The target is a STAS/SEC14 domain-containing protein from Flammeovirga, possibly a single domain of it: MKFNQIYKSDFQEIGYNESYQIIKSTWNTPINLSEKIYRQELNQYFDILKQTTPKNVLVDAVKAYYQILPETQEWMQKRSFEIHKEVNLKKMAWLVSSDLFSQMTFDQAIENLNEVVEFQLKYFDDLDDAQNWLK

The starting nanobody, numbered sequentially along its chain, is: DVQLVESGGGLVQAGGSLGLSCAASGTTSPRLVAGWYRQAPGKQREMVATSRGRGTIYYADSAKGRFTISRDNAKNTVYLQMNSLKPEDTAVYYCNYLMINSRGFLQWYWGQGTQVTVSS

The predicted pose of the binder on its target:
């Protein structure tokens, strides 16, 4: 499966597969990333969702080592619910972090998102499995 | 329920080696990530090495080149070979398995920890 890159920073790459209508967000974040930079990257993700209105999202968190602080979890939660509902998301595949503590904070940050927005959320350890589930 | 059984800790001289193992029982669920964490006195628990279900391996910078993680999926066992040990490697080492329960939620399991002490 091929993704056309539409955004890249030191901390996130976002690709789009128009045929399957999948946004793939790949995170590469150090544990000591600043709150300000993390929120800027999240806003890029949200803006791109609004611009592309994808059917499905693949979050690649394999190298996402940043641990989301409670204030940032609260900050993003309302906006996350609003944007994923606005684009009428159907599926989110989450390729889990290689670090337990980082993944725990991601799980906390998206708590109840798939129930409120009514999409399917599934976790994976393998990219091909995640992509196949989104097809 | 899931039980993690660790072994292999102990006292070793600087420059020496130790092998740790952690066997999981009580589950047939796929392990998403299996790994080793450590906690030195007064410090937070930190990742040392992790192995994903398809064998992709990630190391903390402090472990690269000295430590090797491996797993035997048939035995539900993860190993950590530690070579060229330094006094700063002294810590309690914990194994961890990240799994998905039957309802599709993430579940985290920890071992009890094993002490590794590296004397100068």
């Amino acid at each position: 499966m091929k993704f056309n890159q539409i955004y890249k920073s030191d901390f996130q790459e976002i690709g789009y597969n128009e045929s399957y209508q999948i946004i793939k967000s790949t995170w590469n974040t150090p544990i000591n990333l600043s709150e300000k930079i993390y929120r800027q990257e999240l806003n890029q993700y949200f803006d791109i969702l609004k611009q592309t209105t994808p059917k499905n999202v693949l979050v690649d968190a394999v190298k996402a080592y940043y641990q989301i602080l409670p204030e940032t979890q609260e900050w993003m939660q309302k906006r996350s619910f609003e944007i994923h509902k606005e684009v009428n998301l159907k599926k989110m595949a989450w390729l889990v972090s290689s670090d337990l503590f980082s993944q725990m904070t991601f799980d906390q940050a998206i708590e109840n998102l798939n129930e409120v927005v009514e999409f399917q959320l599934k976790y994976f350890d393998d990219l091909d499995d995640a992509q196949n589930w989104l097809k | 329920d899931v039980q993690l059984v660790e072994s292999g800790g102990g006292l070793v001289q600087a420059g020496g080696s130790l092998g740790l193992s952690c066997a999981a029982s009580g589950t047939t669920s796929p392990r998403l990530v299996a790994g080793w964490y450590r906690q030195a006195p007064g410090k937070q628990r930190e990742m040392v090495a992790t192995s994903r279900g398809r064998g992709t391996i990630y190391y903390a910078d402090s472990a690269k080149g000295r430590f090797t993680i491996s797993r035997d999926n048939a035995k539900n066992t993860v190993y950590l070979q530690m070579n060229s040990l330094k006094p700063e490697d002294t810590a309690v080492y914990y194994c961890n398995y990240l799994m998905i329960n039957s309802r599709g939620f993430l579940q985290w399991y920890w071992g009890q920890g094993t002490q590794v002490t590296v004397s100068s």

All structures and binding outcomes here are computed predictions, not experimental measurements.

In the first round, the CDR3 mutations I100V and N101S give a nanobody predicted to bind better than the starting design. Ile100 touches only the target's Tyr123, whereas the shorter valine also meets Val96, Phe124 and Asp125. Residue 101 has no stable contact in either form. In CDR1, Arg31 gains salt bridges to the target's Asp125 and Asp129. Valine may fit this surface more closely, but neither mutation can be credited alone. Both are carried forward into the running best.

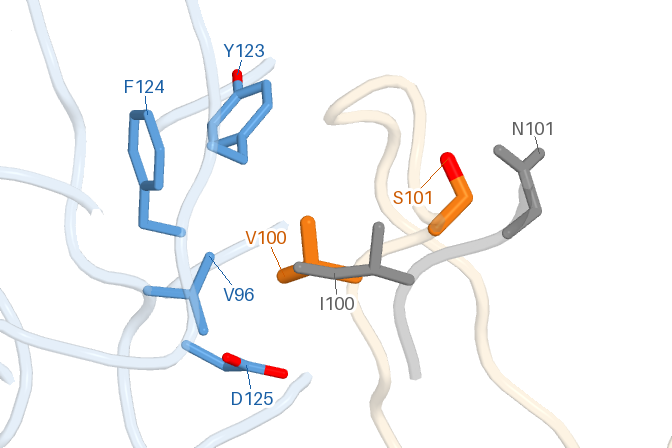
I100V and N101S beside target Val96, Tyr123, Phe124 and Asp125, with old side chains gray, new ones orange and target residues blue. In every panel, a dashed line is a polar contact in that particular model; a bond that most other predictions lack is treated as absent in the text.

When L106P is introduced into the running best, predicted binding is greatly weakened. Leu106, in CDR3, lies against the target's Val96, Gln103 and Tyr123, and the proline variant cannot be placed reliably on the target. Proline has less reach and restricts the backbone, so it may both remove hydrophobic contact and distort the loop. Leucine stays.

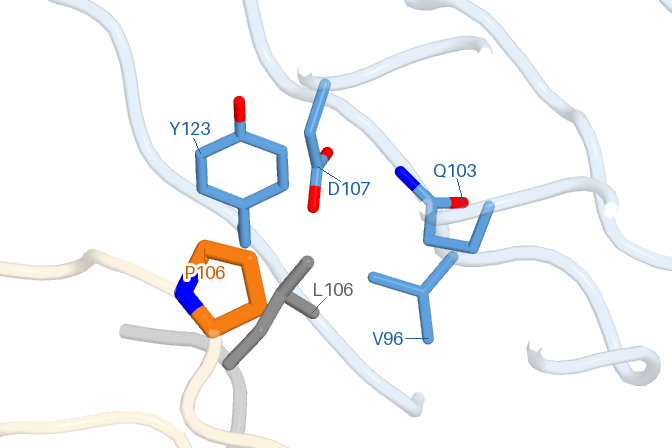
L106P with target Val96, Gln103, Asp107 and Tyr123.

Once R31M and T56V are made, the modelled interaction is severely undermined, and no dependable pose remains. Methionine cannot reproduce the salt bridges from Arg31 to the target's Asp125 and Asp129. Thr56, in CDR2, only grazes the target's Val62 and Ser98, so its contacts say little about the loss. Either mutation could be responsible, and neither is kept.

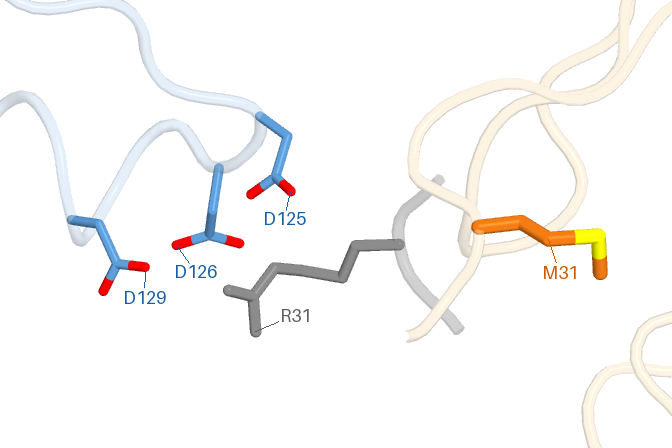
R31M near target Asp125, Asp126 and Asp129.

The variant carrying R31K and L106W is predicted to be a far worse binder than the running best. Its position on the target is again uncertain. Lysine preserves the charge facing the target's aspartates, while tryptophan puts a large, rigid ring system where leucine meets Val96, Gln103 and Tyr123. Crowding there is plausible, although the pairing prevents a firm attribution. Both are dropped.

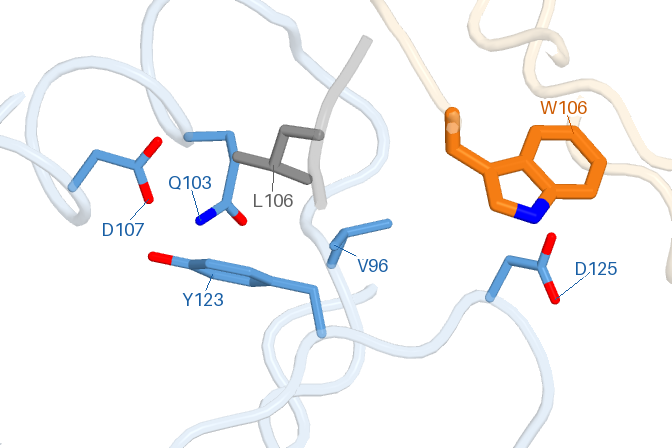
L106W with target Val96, Gln103, Asp107, Tyr123 and Asp125.

With G104A and L106F in CDR3, affinity will probably fall sharply. Gly104 forms a backbone-to-backbone hydrogen bond with Tyr123, on a strand of the target, and the variant has no reliable pose. Alanine may disfavor a loop conformation open to glycine, or the flat phenylalanine ring may fit poorly in the space leucine occupies. The running best is unchanged.

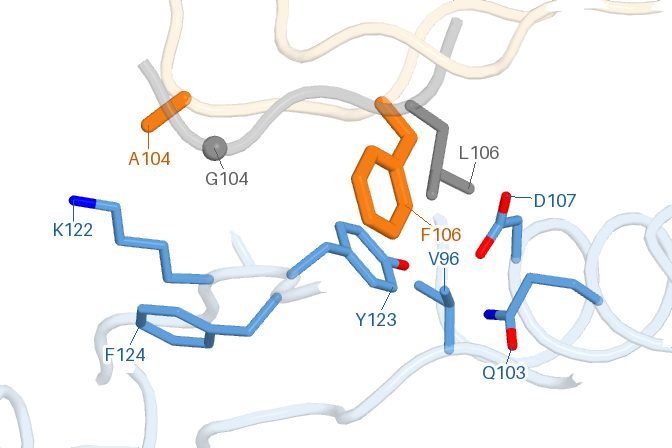
G104A and L106F with target Val96, Gln103, Asp107, Lys122, Tyr123 and Phe124.

Combining V100N and L106T yields a binder predicted to grip the target much less firmly than the running best. Asn100 hydrogen-bonds to the backbone of the target's Tyr123 but gives up valine's contacts with Val96, Phe124 and Asp125. Thr106 hydrogen-bonds to the target's Asp107 but leaves Val96 and Gln103, and the Arg31 salt bridges also disappear. The new polar bonds apparently do not repay what is lost around this partly hydrophobic patch, and the pair is set aside.

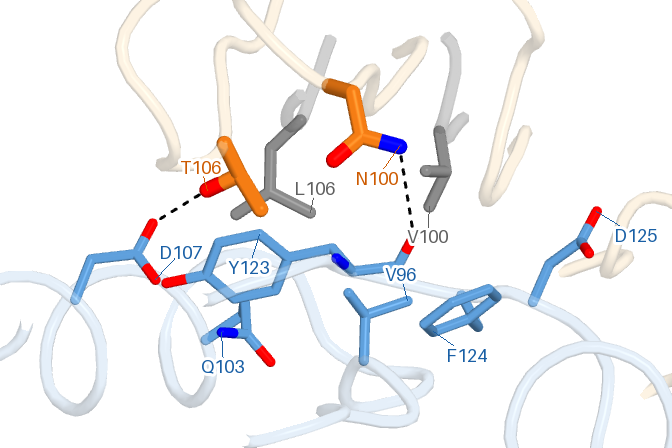
V100N and L106T with target Val96, Gln103, Asp107, Tyr123, Phe124 and Asp125.

Versus the running best, the variant with R31H and T50I is predicted to bind worse. His31 only brushes the target's Asp125, without arginine's salt bridges. In CDR2, Thr50 rests against the target's Ser98, which isoleucine hardly reaches, and the binder's Val33 loses touch with the same serine. A larger, nonpolar side chain may suit this polar loop poorly, though the two effects cannot be separated. Neither mutation is retained.

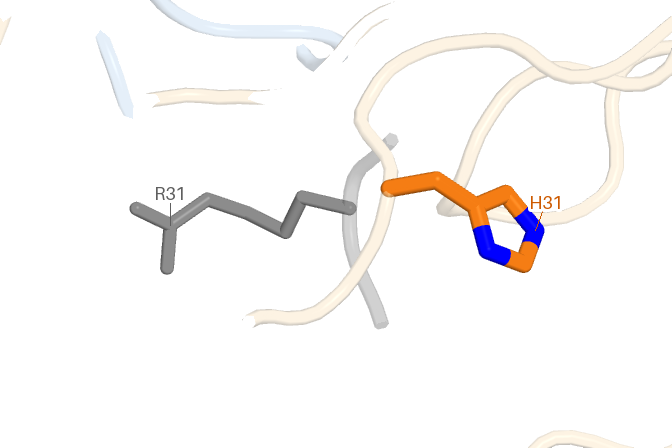
R31H, with no target residue close enough to be drawn.

When Y58W and L98V are introduced, computed binding is weakened substantially. Beside CDR2, Trp58 trades tyrosine's contact with the target's Tyr65 for Val62, Lys63 and a hydrogen bond to Ser98. In CDR3, shortening Leu98 to valine nearly removes its contact with the target's Leu100. The Arg31 salt bridges are lost as well. Poorer hydrophobic packing at residue 98 is one possible cause, but it is not isolated, and both mutations are discarded.

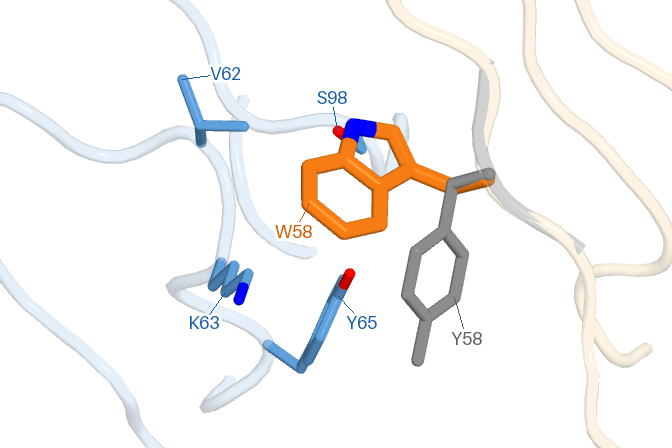
Y58W with target Val62, Lys63, Tyr65 and Ser98.

Once V33T is made in CDR1, the predicted interaction is badly undermined. Val33 sits against the target's Ser98, and the threonine variant has no trustworthy pose. Since the two side chains are almost the same size, the likely problem is polarity: a hydroxyl replacing a methyl group may be shielded from water without finding a partner. Valine remains.

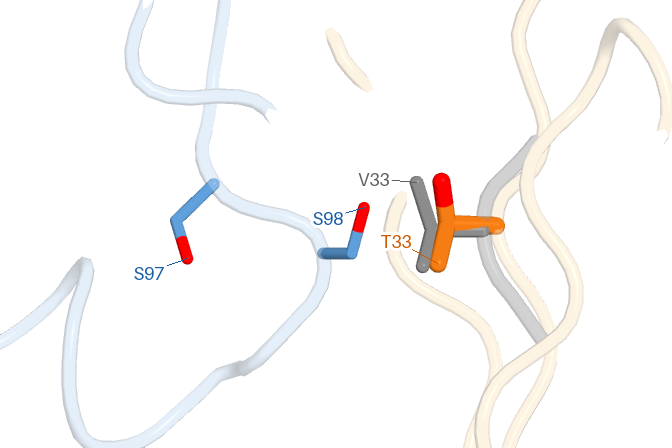
V33T near target Ser97 and Ser98.

The Y58E variant is expected to be a better binder than the running best. Tyr58 simply leans on the target's Tyr65, whereas glutamate hydrogen-bonds to it and also contacts Ser98. An acidic group plausibly suits these hydroxyl-bearing loops, with the target's Lys63 nearby. Elsewhere, the binder's Leu32 gains contact with Val96 and Asp125, and Arg52 bonds to the Asp125 backbone. Arg31 loses its salt bridges, which suggests that they are dispensable. Y58E joins the running best.

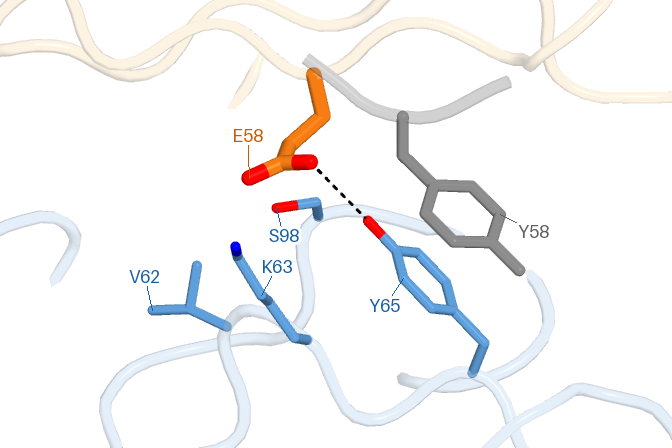
Y58E with target Val62, Lys63, Tyr65 and Ser98.

With R31S and A34V in CDR1, affinity will probably increase. Residue 31 now only skims the target's Asp125, whether arginine or serine, and residue 34 makes no lasting contact, so direct interactions do not explain the gain. The binder's Leu32 adds the target's Phe124, while framework Tyr37 gains contact with Leu100 and loses its hydrogen bond to Asp99. A subtle repositioning of CDR1 is possible. Both mutations are carried forward.

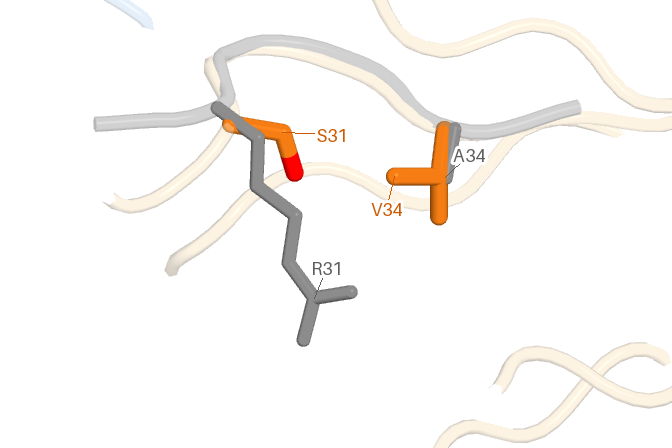
R31S and A34V, with no target residue close enough to be drawn.

R52G, in CDR2, yields a binder predicted to hold the target far less firmly than the running best. Arg52 lies along the target's Val96 and Asp125 and hydrogen-bonds to the backbone of each, bridging two loops. Glycine removes that bridge, and no reliable pose is found. Arginine's length and hydrogen-bond donors both seem important, and it is kept.

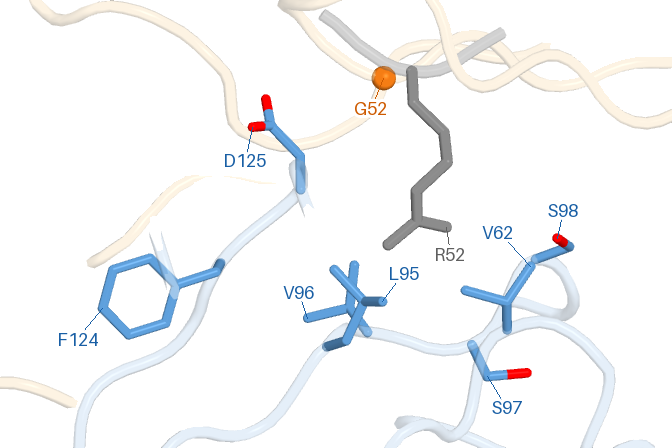
R52G with target Val62, Leu95, Val96, Ser97, Ser98, Phe124 and Asp125.

Versus the running best, the variant with E58D and G104V is predicted to bind far worse. Asp58 keeps the hydrogen bond to the target's Tyr65, and adds a bond to Ser98 and a salt bridge to Lys63. Residue 104 stays marginal to the interface, near the target's Tyr123, while the binder's Leu32 loses Phe124. These contacts hardly account for the decline. Valine may strain CDR3, as suspected for alanine, but neither replacement of Gly104 is tested alone. The pair is dropped.

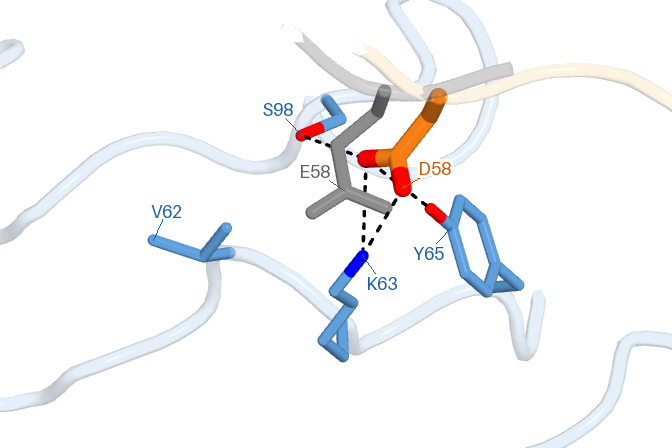
E58D with target Val62, Lys63, Tyr65 and Ser98.

When R52Q is introduced, predicted binding is strongly weakened. Glutamine retains the hydrogen bond to the backbone of the target's Val96 and touches Val62, but no longer reaches Asp125. Together with the glycine result, this suggests that the position needs to span both loops, which the shorter, neutral amide cannot do. Arginine stays.

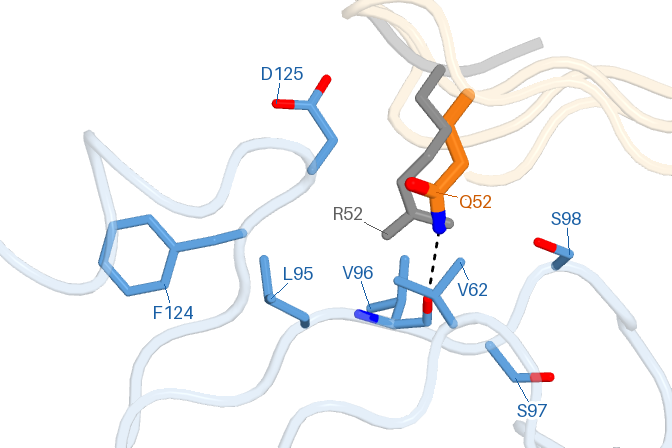
R52Q with target Val62, Leu95, Val96, Ser97, Ser98, Phe124 and Asp125.

Once L106Y is made, the computed interaction is greatly undermined. Tyrosine keeps leucine's contacts with the target's Gln103, Asp107 and Tyr123, adds Val96 and hydrogen-bonds to Asp107. However, the binder's Leu32 loses Val96, Phe124 and Asp125. The larger ring may gain its local contacts by displacing CDR1, and it is not adopted.

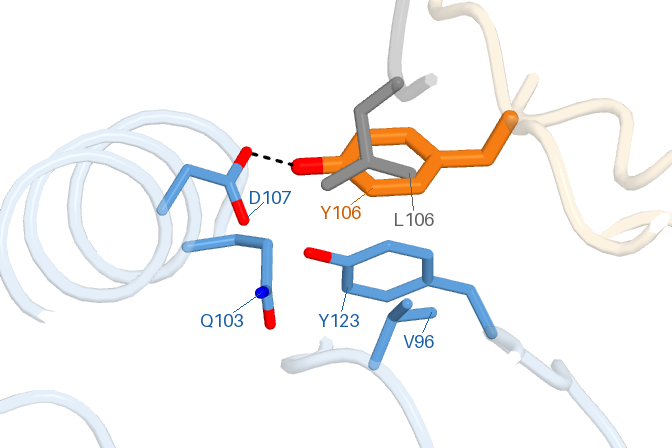
L106Y with target Val96, Gln103, Asp107 and Tyr123.

The best design overall carries R31S, A34V, Y58E, I100V and N101S. It is predicted to bind far better than the start, with a confidently modelled interface, and its sequence is: DVQLVESGGGLVQAGGSLGLSCAASGTTSPSLVVGWYRQAPGKQREMVATSRGRGTIEYADSAKGRFTISRDNAKNTVYLQMNSLKPEDTAVYYCNYLMVSSRGFLQWYWGQGTQVTVSS

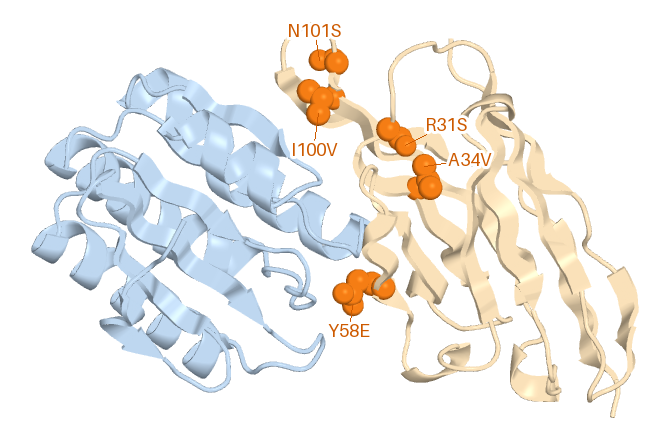
The final complex, with the target pale blue, the binder pale orange and side chains that differ from the start as orange spheres.

For this target, the predictions favor hydrophobic contact supported by well-placed hydrogen bonds. The binder's Tyr37, Arg45, Trp108 and Trp110, none of them varied here, cover the target's helical Leu100, Phe101 and Met104, while Leu32 and Leu98 meet Val96. Position 52 favors arginine, which links the backbones of the target's Val96 and Asp125, and Arg54 pairs with Asp129. Position 58 favors glutamate facing the target's Lys63, Tyr65 and Ser98. Position 106 favors leucine against Gln103, Asp107 and Tyr123, since every smaller, polar or aromatic replacement tried belongs to a much poorer variant. Position 33 favors nonpolar valine, and position 31 needs no positive charge.

The predictions argue against shortening Arg52, replacing Leu106 or making Val33 polar. On weaker evidence from paired mutations, they also favor keeping Thr50, Leu98, Val100 and Gly104. An added hydrogen bond or salt bridge does not by itself signal better predicted binding, particularly when neighboring hydrophobic contacts are lost.